Biochemist: The target is an EthD domain-containing protein from Leotiomycetes: MTFILTLLYPKGSKDFDLDYYLNTHMPMVTRAWQNPSDGLRKWQVVKLDPSTGYVTKCILTWDNQESVGKAFGGEDGKKILDDIPNFSETQPERHAGEVVGES

The starting binder is a nanobody: EVQLVESGGGLVQPGGSLRLSCAASGFHFEWFVMSWVRQAPGKGLEWIGRIGIFGSTKYNPSLKSLVTISRDNSKNTLYLQMNSLRAEDTATYYCARLYGDTDYYDYWGQGTTVTVSS

Predicted structure:
Amino acid sequence: MTFILTLLYPKGSKDFDLDYYLNTHMPMVTRAWQNPSDGLRKWQVVKLDPSTGYVTKCILTWDNQESVGKAFGGEDGKKILDDIPNFSETQPERHAGEVVGES
Amino acid sequence: EVQLVESGGGLVQPGGSLRLSCAASGFHFEWFVMSWVRQAPGKGLEWIGRIGIFGSTKYNPSLKSLVTISRDNSKNTLYLQMNSLRAEDTATYYCARLYGDTDYYDYWGQGTTVTVSS
């Protein structure tokens, strides 16, 4: 079943570097996992109103839940996760689940 | 450097309970499937169970009613709760990190010894 991983970045004392995120970080994610064997189908980055307590949301659409564990626990996971301090002072909150309905 | 350090072992009486801890460092703990494995004296390794990156658990069917695996990602710590302990539960208990979503454990702790005896 299609599996959604959502990463929510809390507001920090320093600004989230959206340009780095979109032009450097997310291309690394695409190269690492956006292919049929690794199972990332697409990603969407949403700019949020900071008054909510969060500044950026990334929605990652995967083939299944197992693909997420394989990706982050595999050889590219360390590189991707270690890059977070280059664009975010805060670690993301993780929300995940299977798609159980759509129009 | 990846490190896994088990603690909480010791001597316990039959029927007793014990909680083991595994302190993880040097990696992004919350993104790894973790397992507990034990080895009784003179025996092979016995898989106890695992806990996924979002908290789902699977257990060895023969141990399912006796054990509970949990994790606290804010403390980088894996736990094993054991209840109704018997002499046959005497073993060295290891935590291990799963490589991706495979059957291969790429890092192991040193183990903590549990002795169940009167």

Structural biologist: All structures and binding changes here are computed predictions, not lab measurements.

Biochemist: Numbering sequentially along each chain, the first swap is Asp101 to Arg in the binder's CDR3. Would it lose grip on the target?

Structural biologist: Yes, its predicted grip loosens greatly. Asp101 rests against the target's Glu66 and Lys70, whereas the arginine variant has no reliable pose. A long, positive side chain may sit badly beside that lysine. We keep the starting design.

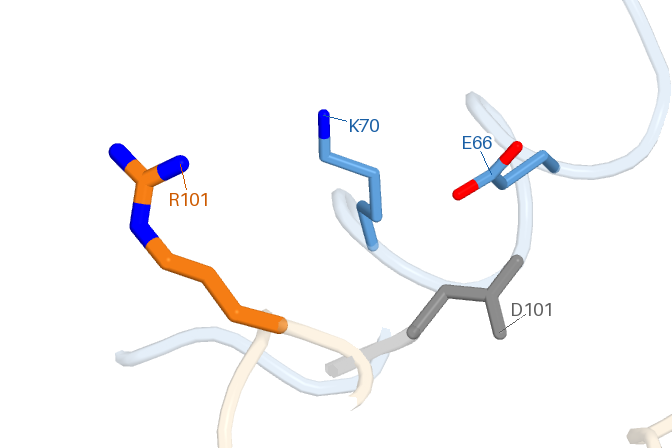
Asp101 to Arg, with the old side chain gray, the new one orange, and target Glu66 and Lys70 blue. Here and below, any dashes link polar atoms that lie close in one sampled model; only those that persist from model to model count as bonds in the text.

Biochemist: With Ser56 to Asp in CDR2, does it hold on as well as before?

Structural biologist: Yes, and it is predicted to hold better. Serine has no lasting contact, while aspartate hydrogen bonds to the target's Gln65, whose amide is a natural partner for a carboxylate. This becomes the running best.

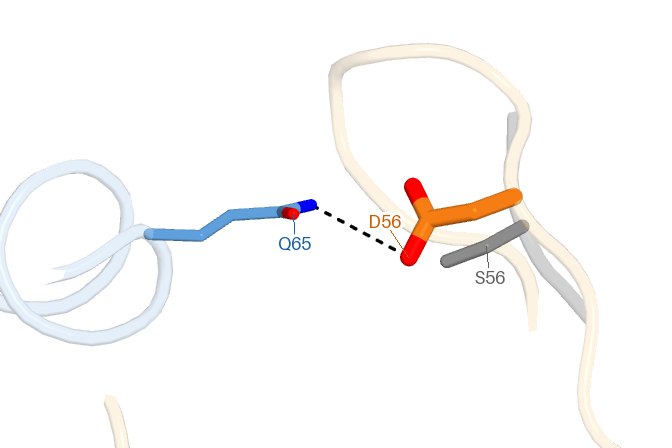
Ser56 to Asp, with target Gln65.

Biochemist: How does Ile53 to Tyr, also in CDR2, compare with the running best?

Structural biologist: Modelled binding is far weaker. Ile53 lies against the target's Val68 and makes a backbone hydrogen bond to Arg94. With tyrosine, no convincing complex emerges, perhaps because its long, polar-tipped ring doesn't fit. Isoleucine stays.

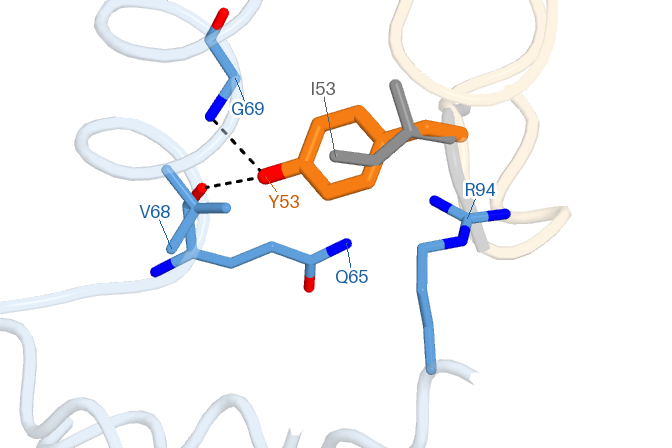
Ile53 to Tyr, with target Gln65, Val68, Gly69 and Arg94.

Biochemist: Next door, does Phe54 to Tyr push affinity up or down?

Structural biologist: Sharply down, in the prediction. Phe54 nestles among the target's Phe3, Leu5, Val68, Arg94 and Ala96, but the tyrosine variant cannot be placed reliably. Burying a hydroxyl in that mostly nonpolar patch is probably costly, so we keep phenylalanine.

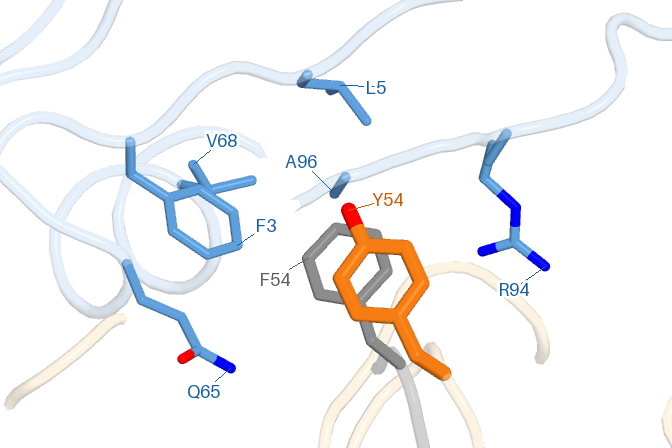
Phe54 to Tyr, with target Phe3, Leu5, Val68, Arg94 and Ala96.

Biochemist: What do His28 to Arg in CDR1, Asp56 to Ser and Thr102 to Ser in CDR3 do together?

Structural biologist: They greatly lower predicted affinity and are dropped. His28 touches the target's Leu81 and hydrogen bonds to Asp82, the binder's Asp56 bonds to Gln65, and its Thr102 has no steady partner. Disturbing both bonding residues may hurt, but the new pose is too uncertain to say.

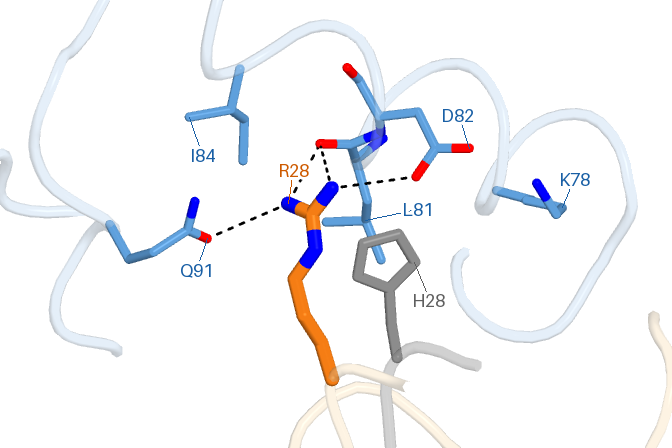
His28 to Arg, with target Lys78, Leu81 and Asp82.

Biochemist: Would Phe54 to Leu, with Tyr99 to Arg and Gly100 to Asn in CDR3, cost grip?

Structural biologist: Yes, the expected loss is large. Leu54 reaches only the target's Phe3 and Ala96. Arg99 loses tyrosine's contact with target Gly74, and Asn100 trades a backbone hydrogen bond with target Gly73 for contact with Lys70. Any could contribute, and none is kept.

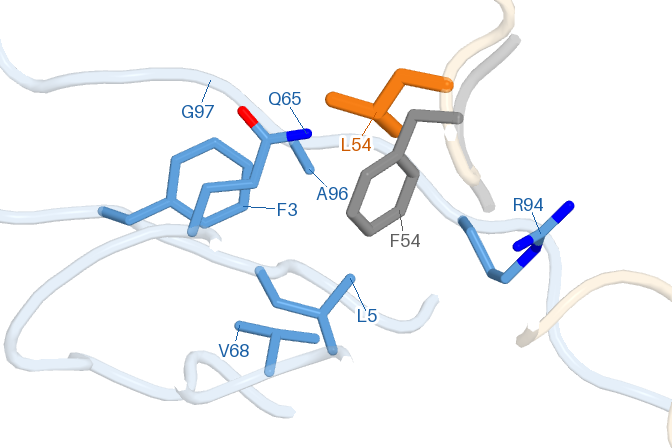
Phe54 to Leu, with target Phe3, Leu5, Val68, Arg94 and Ala96.

Biochemist: Does the His28 to Tyr variant hold on as well as before?

Structural biologist: Even better, by prediction, and it becomes the running best. Both residues touch the target's Leu81 and hydrogen bond to Asp82, so the contacts don't explain the gain. The larger ring may cover that helix more snugly.

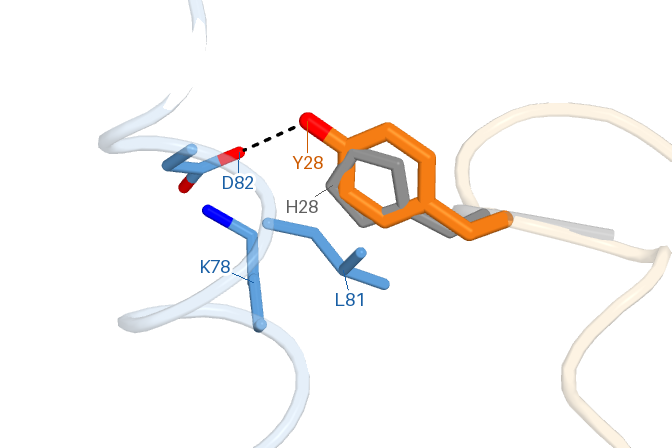
His28 to Tyr, with target Lys78, Leu81 and Asp82.

Biochemist: Describe how Trp31 to Leu, in CDR1, compares with the running best.

Structural biologist: It is predicted to bind far more weakly. Tryptophan spans the target's Leu5, Leu7, Phe72, Leu81 and Arg94; leucine meets Leu5, Val68 and Phe72 in a shifted pose. Despite new contacts elsewhere, the binder's Tyr28 and Glu30 lose their hydrogen bonds. The broad indole seems to anchor the loop, and it stays.

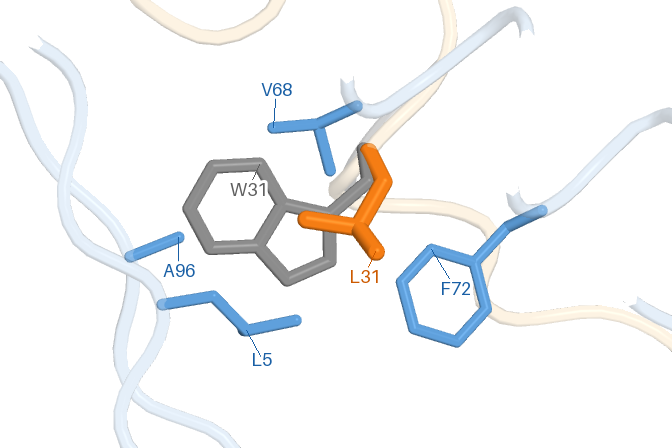
Trp31 to Leu, with the old binder overlaid on the new pose, beside target Leu5, Val68, Phe72 and Ala96.

Biochemist: Do Tyr28 to His, Ile53 to Phe and Gly100 to Glu move affinity up or down?

Structural biologist: Far down, as modelled, so all are discarded. His28 keeps its contacts and Phe53 adds the target's Gly69, but Glu100 gives up the bond with target Gly73 to lean on Lys70. The binder's Phe54 loses target Phe3 and Val68, and its Asp56 loses Gln65, possibly because the new ring crowds CDR2.

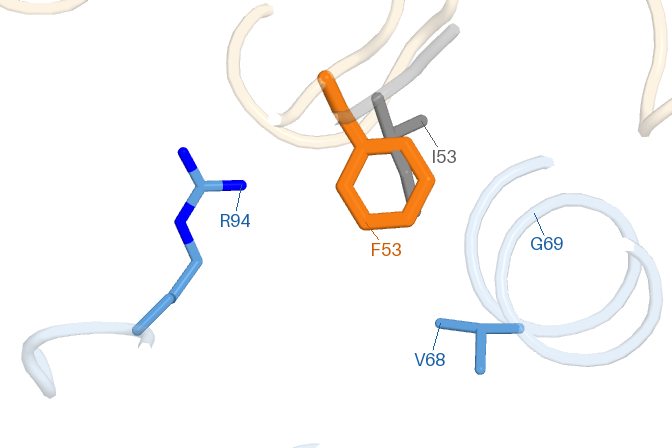
Ile53 to Phe, with target Val68, Gly69 and Arg94.

Biochemist: What does Phe32 to Tyr, in CDR1, do to affinity?

Structural biologist: Nothing meaningful in the prediction. Either ring lies on the target's Gly73, and the hydroxyl finds no new partner. The running best is unchanged.

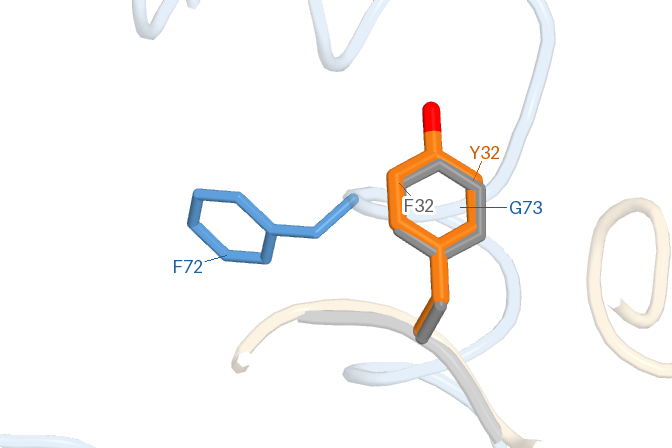
Phe32 to Tyr, with target Phe72 and Gly73.

Biochemist: Would Asp101 to Tyr loosen the grip?

Structural biologist: No, the computed grip stays about the same. Aspartate here touches the target's Lys70, while tyrosine lies against Glu66 and Gly69. A negative charge therefore looks dispensable, though we keep Asp101.

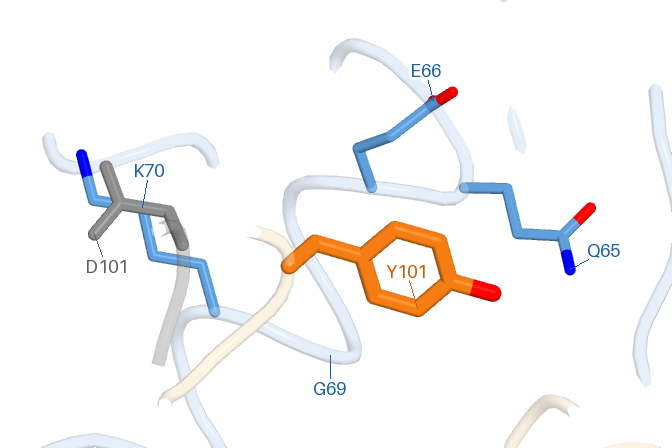
Asp101 to Tyr, with target Gln65, Glu66, Gly69 and Lys70.

Biochemist: The next step combines Phe32 to Tyr with Leu98 to Asn and Thr102 to Ser in CDR3. Does it hold on as well?

Structural biologist: Yes, and better in the model, so all three join the running best. Tyr32 stays on the target's Gly73, which Leu98 only grazes. Neither Asn98 nor Ser102 makes lasting contact, and the binder's Asp101 leaves target Lys70. These contacts don't account for the improvement, and no single swap earns the credit.

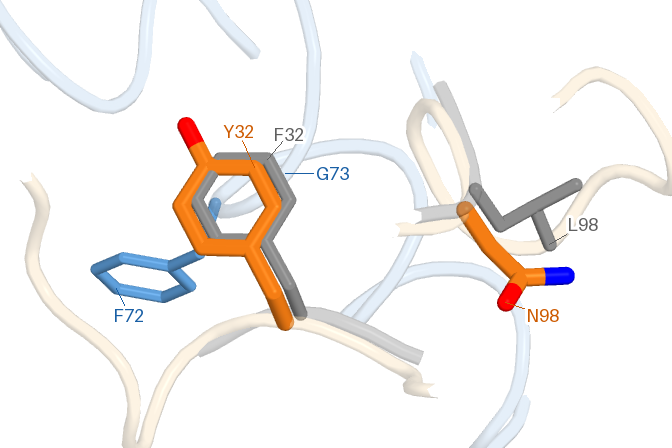
Phe32 to Tyr and Leu98 to Asn, with target Phe72 and Gly73.

Biochemist: How does Tyr99 to Gln compare with that running best?

Structural biologist: Predicted binding is weaker. Tyr99 rests on the target's Gly74 and hydrogen bonds to the backbone of Glu75. Glutamine keeps neither contact, and the binder's Asp101 ends up near the like-charged target Glu66. The ring probably helps seat CDR3, so it stays.

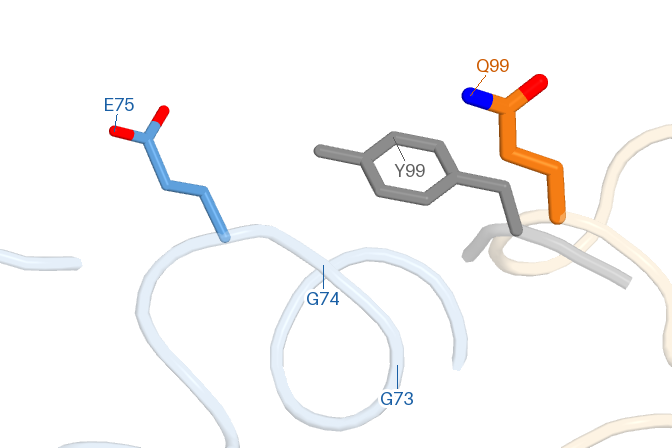
Tyr99 to Gln, with target Gly73, Gly74 and Glu75.

Biochemist: Which way do Tyr28 to Asn, Glu30 to Asp and Asp56 to Ser push affinity?

Structural biologist: Steeply down, by prediction, and none is retained. Tyr28 now covers the target's Lys78, Leu81 and Asp82, while Glu30 in CDR1 forms a salt bridge with target Arg94. Shorter side chains may fail to reach these partners, and Ser56 may miss target Gln65, but there is no dependable pose to confirm it.

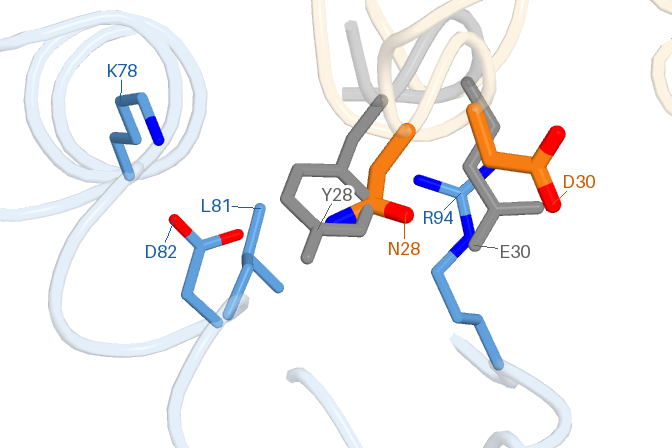
Tyr28 to Asn and Glu30 to Asp, with target Lys78, Leu81, Asp82 and Arg94.

Biochemist: What do Glu30 to Tyr, Asp56 to Gln and Asp101 to His do?

Structural biologist: They cut expected affinity heavily and are set aside. The original acids meet the target's Arg94, Gln65 and Glu66 respectively, while the variant has no clear placement. Losing the salt bridge is one plausible cause.

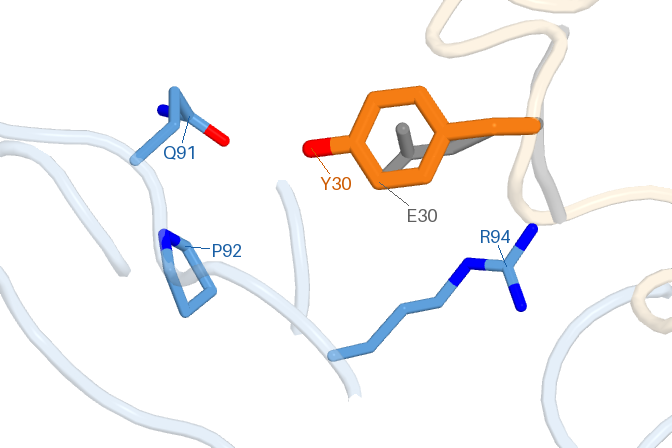
Glu30 to Tyr, with target Gln91, Pro92 and Arg94.

Biochemist: Would Tyr28 to Asn, Glu30 to Asp and Tyr32 to Lys lose grip?

Structural biologist: Yes, the modelled grip is far looser. Asn28 retains only the target's Leu81, and Asp30 keeps the backbone bond to target Arg94 but loses the salt bridge, apparently lacking reach. Lys32 adds a hydrogen bond to target Gly73's backbone, yet the binder's Tyr99 comes off that loop. The running best stands.

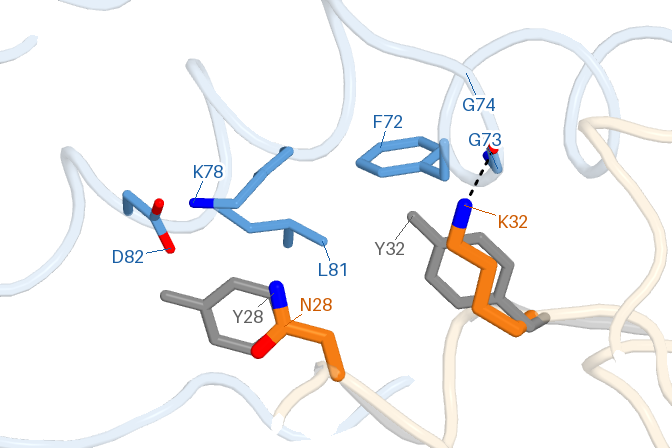
Tyr28 to Asn and Tyr32 to Lys, with target Gly73, Lys78, Leu81 and Asp82.

Biochemist: With Trp31 to Tyr, Tyr32 to Leu and Asp101 to Tyr, does it hold on as well?

Structural biologist: No, it is predicted to hold far less well. Tyr31 keeps the target's Phe72, Leu81 and Arg94 but misses Leu5 and Leu7. The other swaps preserve their contacts, though the binder's Gly100 loses its backbone bond. The smaller ring at 31 may underfill its site, but this step doesn't isolate that. None carries forward.

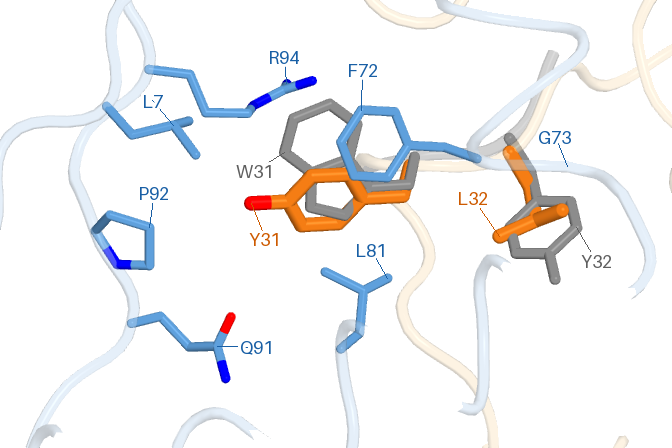
Trp31 to Tyr and Tyr32 to Leu, with target Leu7, Phe72, Gly73, Leu81 and Arg94.

Biochemist: Which design is best overall?

Structural biologist: The one with His28 to Tyr, Phe32 to Tyr, Ser56 to Asp, Leu98 to Asn and Thr102 to Ser. Its interface is confidently modelled, and it is predicted to bind far better than the start: EVQLVESGGGLVQPGGSLRLSCAASGFYFEWYVMSWVRQAPGKGLEWIGRIGIFGDTKYNPSLKSLVTISRDNSKNTLYLQMNSLRAEDTATYYCARNYGDSDYYDYWGQGTTVTVSS

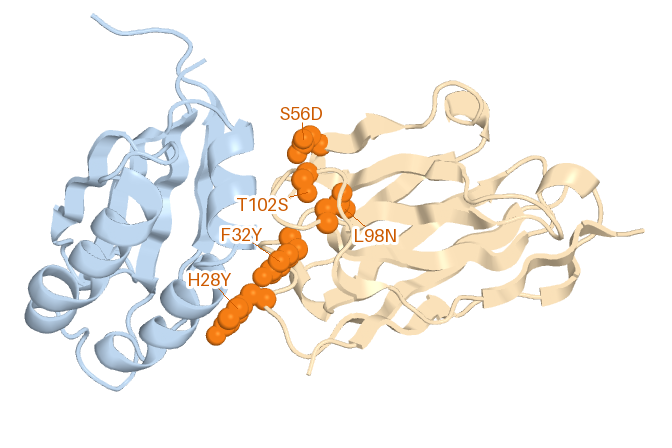
The final complex, with the target pale blue, the binder pale orange and side chains that differ from the start as orange spheres.

Biochemist: So what does this target want from a binder?

Structural biologist: The predictions favor large hydrophobic rings, Trp31 and Phe54, against the target's nonpolar strand and helix residues, with compact Ile53 alongside. Around that core they favor Tyr28 at the target's Leu81 and Asp82, Glu30 long enough to pair with target Arg94, and Asp56 bonding to target Gln65. In CDR3, Tyr99 and Gly100 suit the target's backbone from Gly73 to Glu75.

Binder position 32 accepts phenylalanine or tyrosine, and 101 aspartate or tyrosine. The predictions argue against shrinking Trp31, placing tyrosine at 53 or 54, removing the ring at 99, or putting arginine at 101.